# Nanobody changes against a bacterial NUDIX hydrolase

A tryptophan on a helix marks this site on the target, a bacterial NUDIX hydrolase. Around it lie acidic and nonpolar side chains from the helix and nearby strands and loops. All structures and outcomes here come from computed predictions, with no affinity measured.

Target sequence: MSIRSAVLIEQSGVIPYRIQDGQIEVMLITSSASKRWVIPKGLIEPDMTPQDSAAKEAWEEAGLLGKVFPDLLGTYEYQKSGCTWLVGVFLLQVEAVLEIWPEASKRKRQWVSIPKSIKRVNEPELKLILADLPNRFW

Starting nanobody: QVQLVESGGGLVQPGGSLRLSCAASGFTDGDHFSTWVRQAPGKGPEWIAVIYYNGRQLRTDSTKGRFTISRDNAKNTLYLQMTSLKPEDTALYYCAKVGRGGPSSEYRGPGTQVTVSS

Predicted complex (target, then binder):
């Protein structure tokens, strides 16, 4: 039995993006606990696809609605509560930004450039996914 | 020009059901996300559900599958079917529409009161 077959993607998240004045911007949020900059993400609900679950997290955590692309961009790991969590990452084309949203009192959100997003997030594989985003818009 | 008007609220006993309606005028359904939100006394707004312009739906876990959002495009009306109502569901319920693309705009109605009490 390989370690890879015993480790399943338990979380999904999205990189929310927009095109602003010809530039790609992504939205990061603060985590509710550690105040680190992260993408919207959470546990995949049993009755949902990873993409639909990630869209729900973007709505709840960041006040974003839009189109989630079906392709897995990649995965990254993070540590919380003594556990390693594996996150599947999808792309969200943002179509609306809500002014009042479910977790607004718990989270800050900010549009940033791709280079700034890479500096702000902690996880090495997430930095790589962000760096590759321009290659996926063709 | 655009208006949203909710109806169907009222006093209901625990365990009961209500169907809320939100009549929209001046909108095209293909251009907006439609939502139901509630606000209980002393609390901030709580999002219940979103229905996309293409029919996709998102719901919060707070209602645990007891509430269903739907729409009738021919009547330009959004619905919230509520079942198994509890006292903690007591709130002002309102609908909102949010435009897609370009400058965002959010329209919301005045709301309809739901009171769950024995």
């Amino acid at each position: 039995m390989s370690i890879r077959s015993a480790v399943l993607i338990e979380q999904s998240g999205v990189i929310p993006y927009r095109i602003q004045d010809g530039q790609i911007e992504v939205m990061l949020i603060t985590s509710s606990a550690s105040k680190r900059w992260v993408i919207p993400k959470g546990l995949i609900e049993p009755d949902m696809t990873p993409q639909d679950s990630a869209a729900k997290e973007a709505w709840e955590e960041a006040g974003l609605l839009g189109k989630v692309f079906p392709d897995l961009l990649g995965t990254y790991e993070y540590q919380k509560s003594g556990c390693t969590w594996l996150v599947g990452v999808f792309l969200l084309q943002v179509e609306a930004v809500l002014e009042i949203w479910p977790e607004a009192s718990k989270r800050k959100r900010q549009w940033v450039s791709i280079p700034k997003s890479i500096k702000r997030v902690n996880e090495p594989e997430l930095k790589l996914i962000l760096a590759d985003l321009p290659n996926r818009f063709w | 020009q655009v208006q949203l008007v909710e109806s169907g609220g009222g006093l209901v006993q625990p365990g009961g059901s209500l169907r809320l309606s939100c009549a929209a005028s001046g909108f095209t359904d293909g251009d907006h996300f439609s939502t139901w939100v509630r606000q209980a006394p002393g609390k901030g707004p709580e999002w219940i559900a979103v229905i996309y312009y293409n029919g996709r739906q998102l719901r919060t876990d707070s209602t645990k599958g007891r509430f269903t959002i739907s729409r009738d495009n021919a009547k330009n009306t959004l619905y919230l079917q509520m079942t198994s109502l509890k006292p903690e569901d007591t709130a002002l319920y309102y609908c909102a529409k949010v435009g897609r693309g370009g400058p965002s705009s959010e329209y919301r109605g005045p709301g309809t009161q739901v009171t769950v009490s024995s």

Numbering is sequential along each chain, with no antibody scheme applied. Initially, binder W47, V50, L58 and T60 surround that tryptophan, target W59. Binder F33, V50 and Y52 meet target L65, and all three CDRs reach target E95. Each candidate changes binder residues in the incumbent, the best design so far.

1. F33Y/V50W/V98Y is computed to be strongly unfavorable. In the incumbent, F33 of CDR1 rests against target L65, E95 and A96, V50 of CDR2 against target W59 and L65, and V98 of CDR3 against target L98. Enlarging all three may overcrowd the interface, but the candidate has no reliable pose to confirm this.

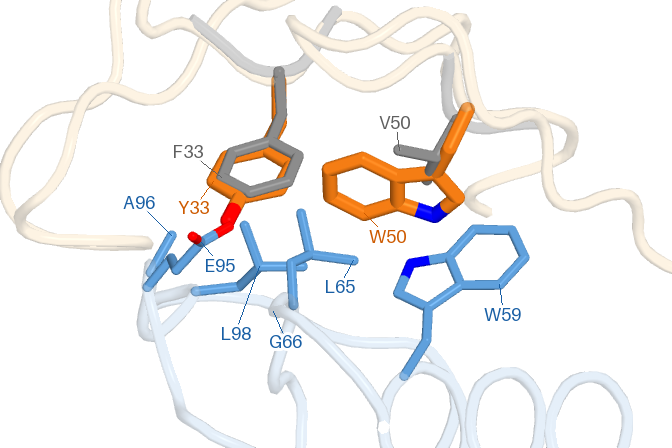
F33Y and V50W overlaid on the earlier pose near target W59, L65 and E95, with old side chains gray, new ones orange and target residues blue. Here and below, any dashes link polar atoms that lie close in one sampled model; a bond that most other predictions lack is treated as absent in the text.

2. Y53A/R59W/V98I is also computed to be strongly unfavorable. The alanine removes a CDR2 ring that contacts and hydrogen-bonds to target E95, whereas binder R59, also in CDR2, only grazes the target helix. With no dependable pose, the loss cannot be assigned to one change.

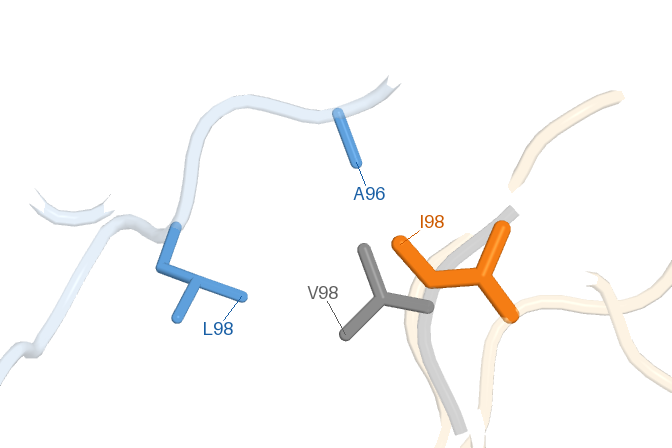
V98I overlaid on the earlier pose beside target A96 and L98.

3. G102F is computed to be favorable and becomes the incumbent. The CDR3 glycine has no lasting contact, while phenylalanine lies against target R18, V94, E95 and V97. The ring probably helps by covering the valines and the nonpolar stems of the charged residues. Binder S104 also gains contact with target A96, and binder E106 a hydrogen bond to the backbone of target E99.

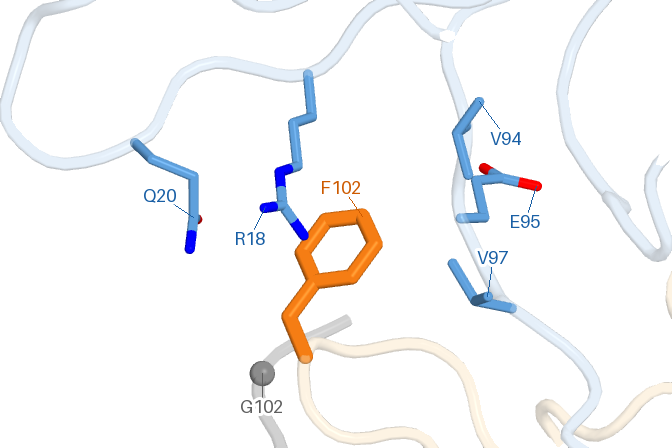
G102F among target R18, V94, E95 and V97.

4. For F33Y/G99E/S104P, the computed result is strongly unfavorable. In the incumbent's CDR3, G99 brushes target E95 and A96, and S104 hydrogen-bonds to the backbone of target V97. Proline cannot donate that bond, though the candidate's placement is too uncertain to show what matters most.

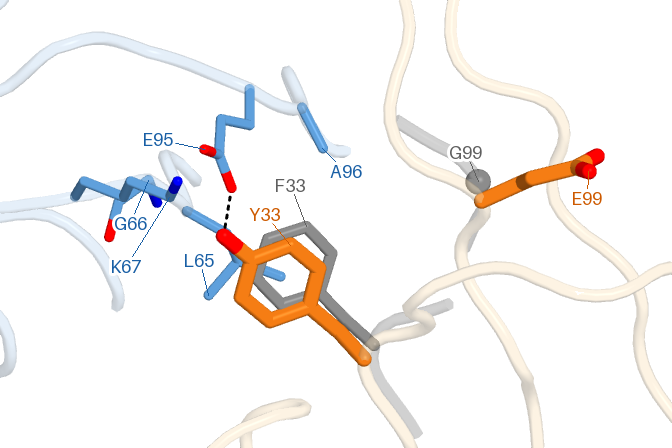
F33Y and G99E near target L65, E95 and A96.

5. F33Y/V98I/S104P is computed to be unfavorable by a wide margin. Y33 gains a hydrogen bond to target E95 but leaves target A96, I98 stays against target L98, and P104 loses the bond to target V97. Binder F102 also parts from target R18, and binder E106 from target E99, suggesting a loosened CDR3.

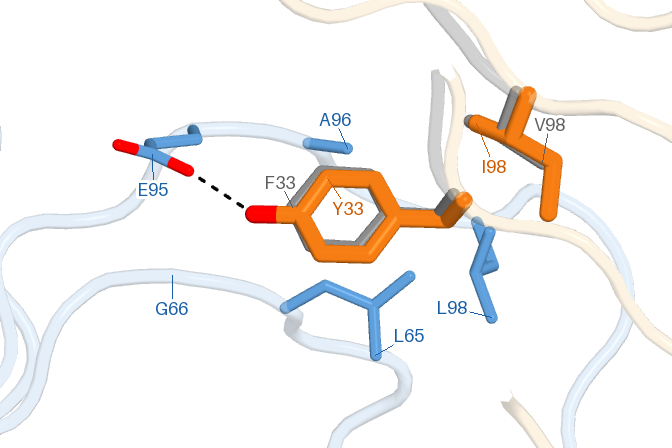
F33Y and V98I with target L65, E95 and L98.

6. F33M alone is computed to be strongly unfavorable. No trustworthy pose remains once the ring against target L65, E95 and A96 is replaced. Methionine is nonpolar too, so this spot seems to need the flat, rigid shape of phenylalanine as well.

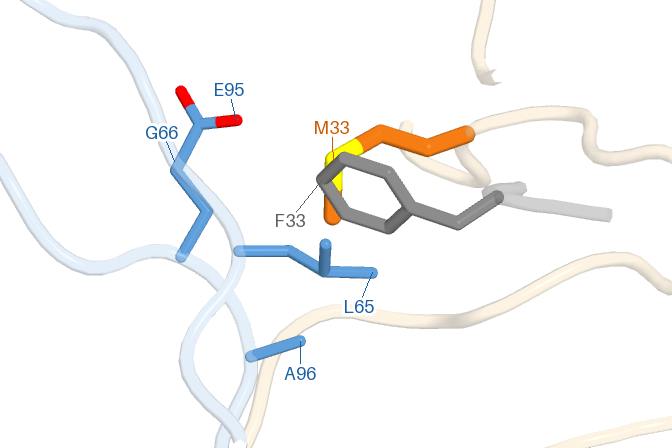
F33M beside target L65, E95 and A96.

7. T28S/R56L/S104P is computed to be roughly neutral, and the incumbent stays. Position 28 in CDR1 makes no steady contact either way. In CDR2, L56 trades a salt bridge with target D52 for packing against it. The CDR3 contacts lost in candidate 5 disappear again, and binder D61 approaches the like-charged target E60. The contacts do not explain why this costs so little.

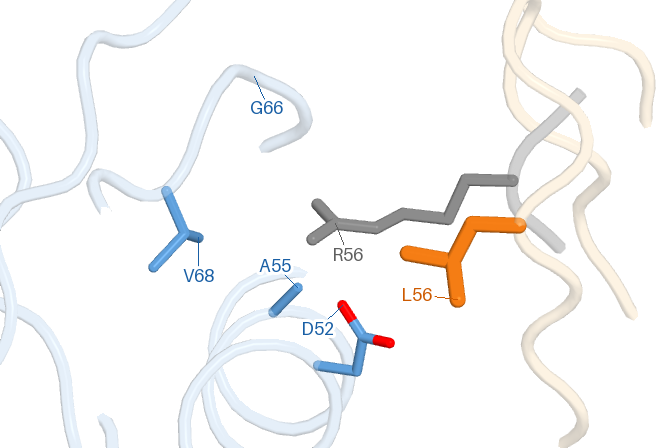
R56L near target D52 and A55.

8. The computed effect of Y52H/F102R/E106W is strongly unfavorable. Binder Y52 only skims target L65 and G66 beforehand, but the other changes remove the F102 ring and the glutamate that bonds to target E99. Arginine at 102 might also be repelled by target R18, although there is no reliable pose to check.

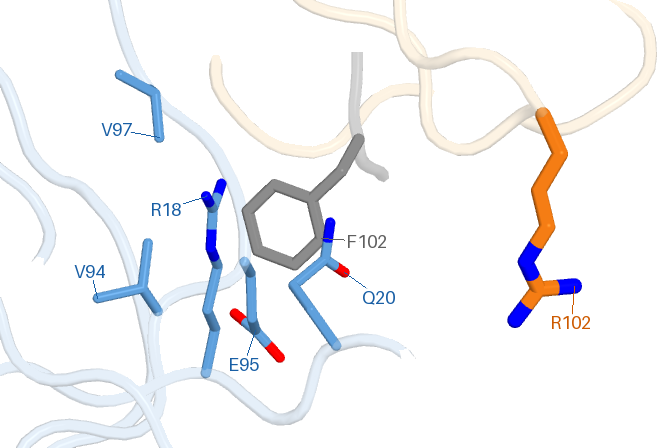
F102R overlaid on the earlier pose near target R18, V94 and V97.

9. F33Y/R56Y/V98I is computed to make little difference and is not kept. Y33 holds target L65 and hydrogen-bonds to target E95 and the G66 backbone, while losing target A96. Y56 replaces the salt bridge to target D52 with packing, and I98 still meets target L98. Gains and losses may cancel.

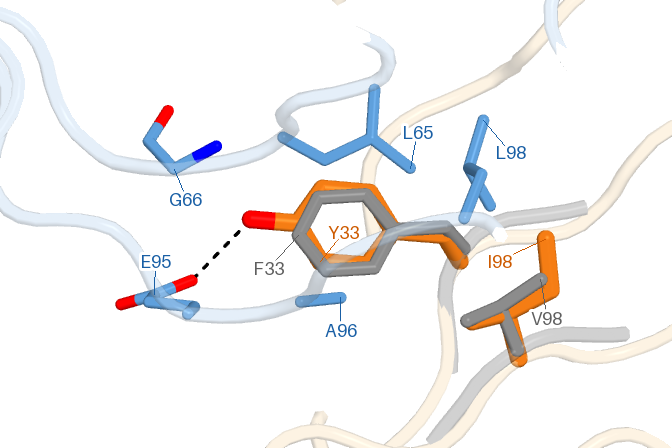
F33Y and V98I beside target L65, G66, E95 and L98.

10. F33M/L58F/E106Y is computed to be strongly unfavorable. In the incumbent, L58 of CDR2 nestles against target A55, K56 and W59, and binder E106 bonds to the target backbone. The candidate cannot be placed with confidence. F33M does that alone, so little can be learned about the two new rings.

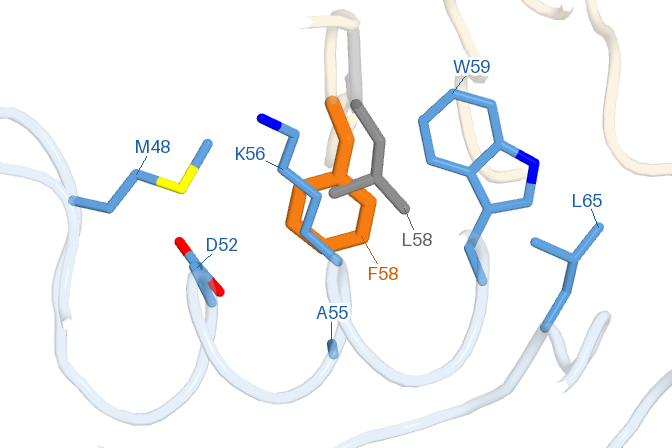
L58F near target A55, K56 and W59.

11. H32Y/R56L/V98I is computed to be favorable, and all three changes carry forward. Position 32 in CDR1 has no persistent contact before or after. L56 lies against target D52 in place of the salt bridge, and I98 offers target L98 a slightly larger nonpolar side chain. Better packing is plausible, but no change is isolated, and the latter two also occur in candidates that bring no gain.

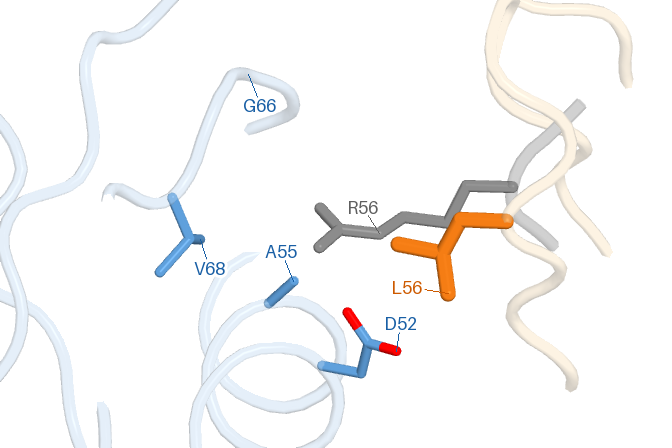
R56L alongside target D52, A55 and G66.

12. Computed to be favorable, D29V/R59W/G99E becomes the incumbent. Binder W59 lies against target E45, M48 and K56, where arginine hardly engages the target. V29 in CDR1 remains out of contact, and binder E99 just brushes target A96. Binder G101 and S104 gain backbone-to-backbone hydrogen bonds with target V97, and binder P103 meets target E99. Together these gains appear to outweigh the lost salt bridge from binder R100 to target E95 and the lost packing of binder F33 and Y52 with target A96 and G66, respectively.

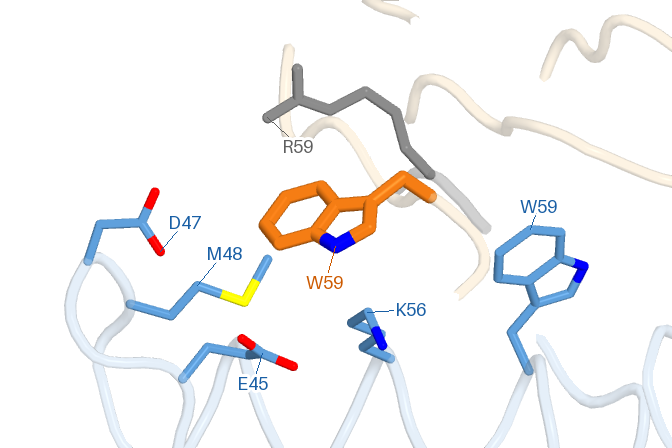
Binder R59W with target E45, M48 and K56.

13. On its own, S104P is computed to be unfavorable. Proline keeps contact with target A96 but has neither serine's hydroxyl nor its backbone NH, and the hydrogen bonds to target V97 vanish. The salt bridge from binder R100 to target E95 returns, apparently without making up for them.

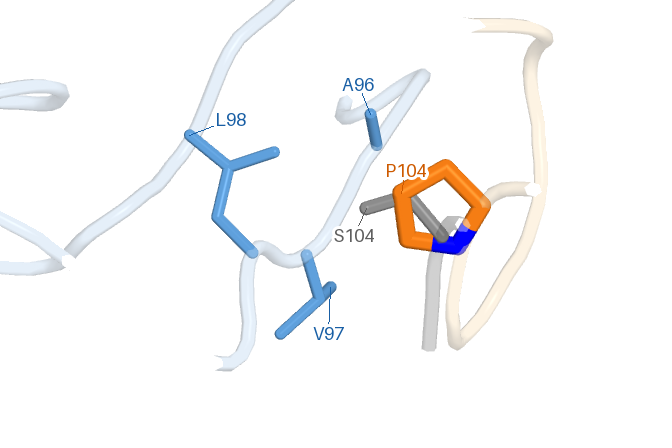
S104P beside target A96, V97 and L98.

14. Y53P/G101T/S104P is computed to be strongly unfavorable. P53 loses target E95, T101 loses the backbone pairing with target E95 and V97, and P104 scarcely reaches target V97. Binder F102 leaves target R18, and even framework P45 and W47 lose target I100 and L98, respectively, suggesting that the disturbance spreads beyond the loops.

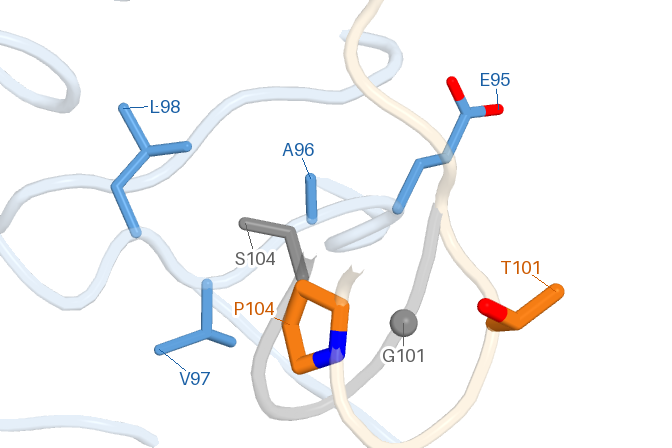
S104P and G101T along target E95 to L98.

15. Y53R/R100Y/G101F likewise gives a strongly unfavorable computed result. R53 forms a salt bridge with target E95, but Y100 and F101 only graze that residue, and glycine's backbone bonds are gone. Binder Y52 loses its hydrogen bond to target G66, and binder W59 loses target M48 and K56. Neither the salt bridge nor a new contact between binder W47 and target W101 seems to compensate.

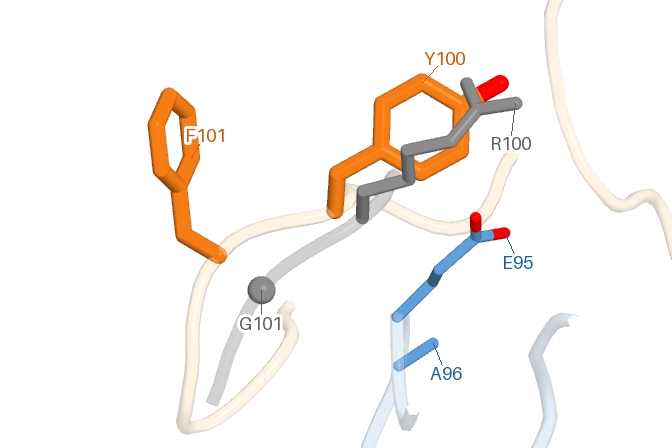
G101F and R100Y near target E95 and A96.

16. F33Y by itself is computed to be unfavorable. The ring stays on target L65 and gains hydrogen bonds to target E95 and the G66 backbone, while binder Y52 loses its own bond to that backbone. Binder W47 and R100 gain polar contacts with target I100 and E95, respectively. The hydroxyl may compete with Y52, or cost more to strip of water than its bonds repay.

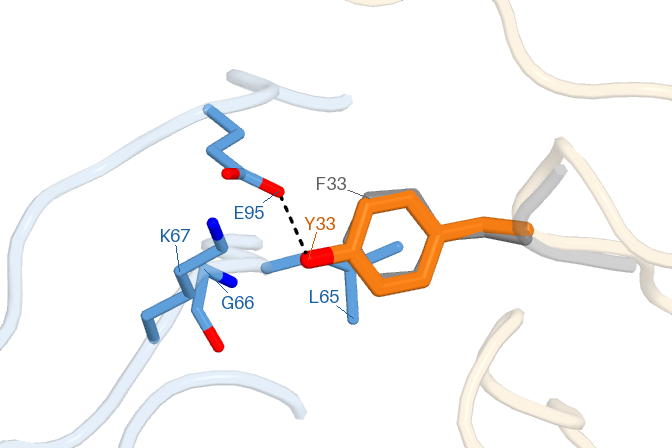
F33Y among target L65, G66 and E95.

17. Y52D/G101F/F102W is computed to be unfavorable by a large margin. D52 gives up target L65 and G66, F101 loses the backbone pairing, and W102 retains only target V97 from phenylalanine's patch. Binder P103 loses target E99, and binder S104 its backbone pairing with target V97. Any of the three changes could contribute.

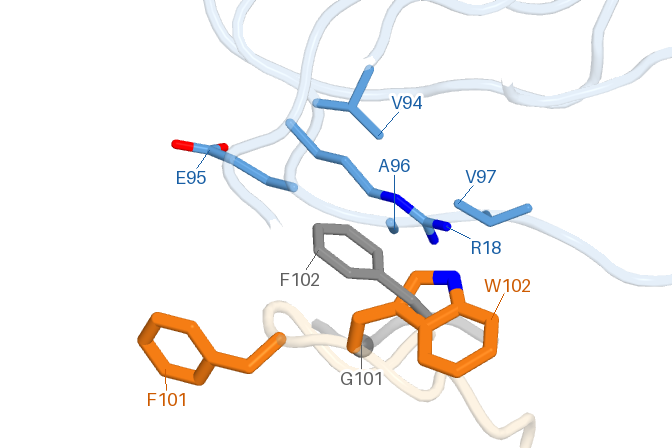
F102W and G101F near target R18, V94, E95 and V97.

18. The single change G101V is computed to be unfavorable. Valine makes only glancing contact with target E95, losing glycine's backbone bonds to target E95 and V97. Neighboring binder F102, P103 and S104 each lose an interaction too, although binder R100 regains its salt bridge. Glycine probably permits a close approach or backbone shape that larger residues hinder.

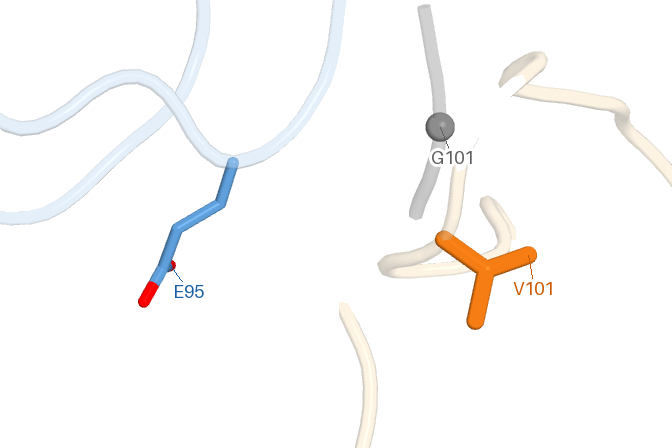
G101V beside target E95.

The best design overall is candidate 12, which carries D29V/H32Y/R56L/R59W/V98I/G99E/G102F. It is computed to be far more favorable than the start, and its interface is predicted with confidence.

Final nanobody: QVQLVESGGGLVQPGGSLRLSCAASGFTVGDYFSTWVRQAPGKGPEWIAVIYYNGLQLWTDSTKGRFTISRDNAKNTLYLQMTSLKPEDTALYYCAKIERGFPSSEYRGPGTQVTVSS

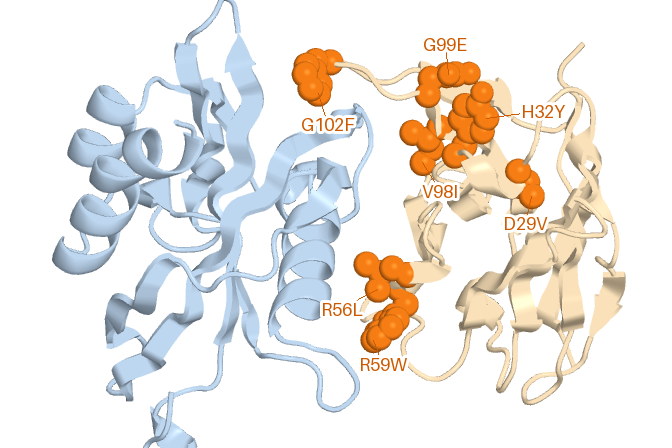
The final complex, with the target pale blue, the binder pale orange and side chains that differ from the start as orange spheres.

Against this target, the predictions favor a CDR3 that pairs its backbone with the strand at target E95 to V97. That calls for glycine at binder 101, phenylalanine at 102 to cover target R18, V94, E95 and V97, and a hydrogen-bonding serine at 104. They also favor phenylalanine at binder 33, against target L65. Single changes support each of these choices.

The support for other positions is less direct, because they change only in groups. The favored design has tyrosines at binder 52 and 53, which combine packing with hydrogen bonds, leucine at 56, tryptophan at 59 and isoleucine at 98. Binder V50, L58 and T60 cover target W59, while framework P45 and W47 meet target I100.

The predictions argue against larger residues at binder 101, proline at 104, and methionine or tyrosine at 33. An added salt bridge or side-chain hydrogen bond to target E95 is not expected to repay the loss of backbone bonds or ring packing.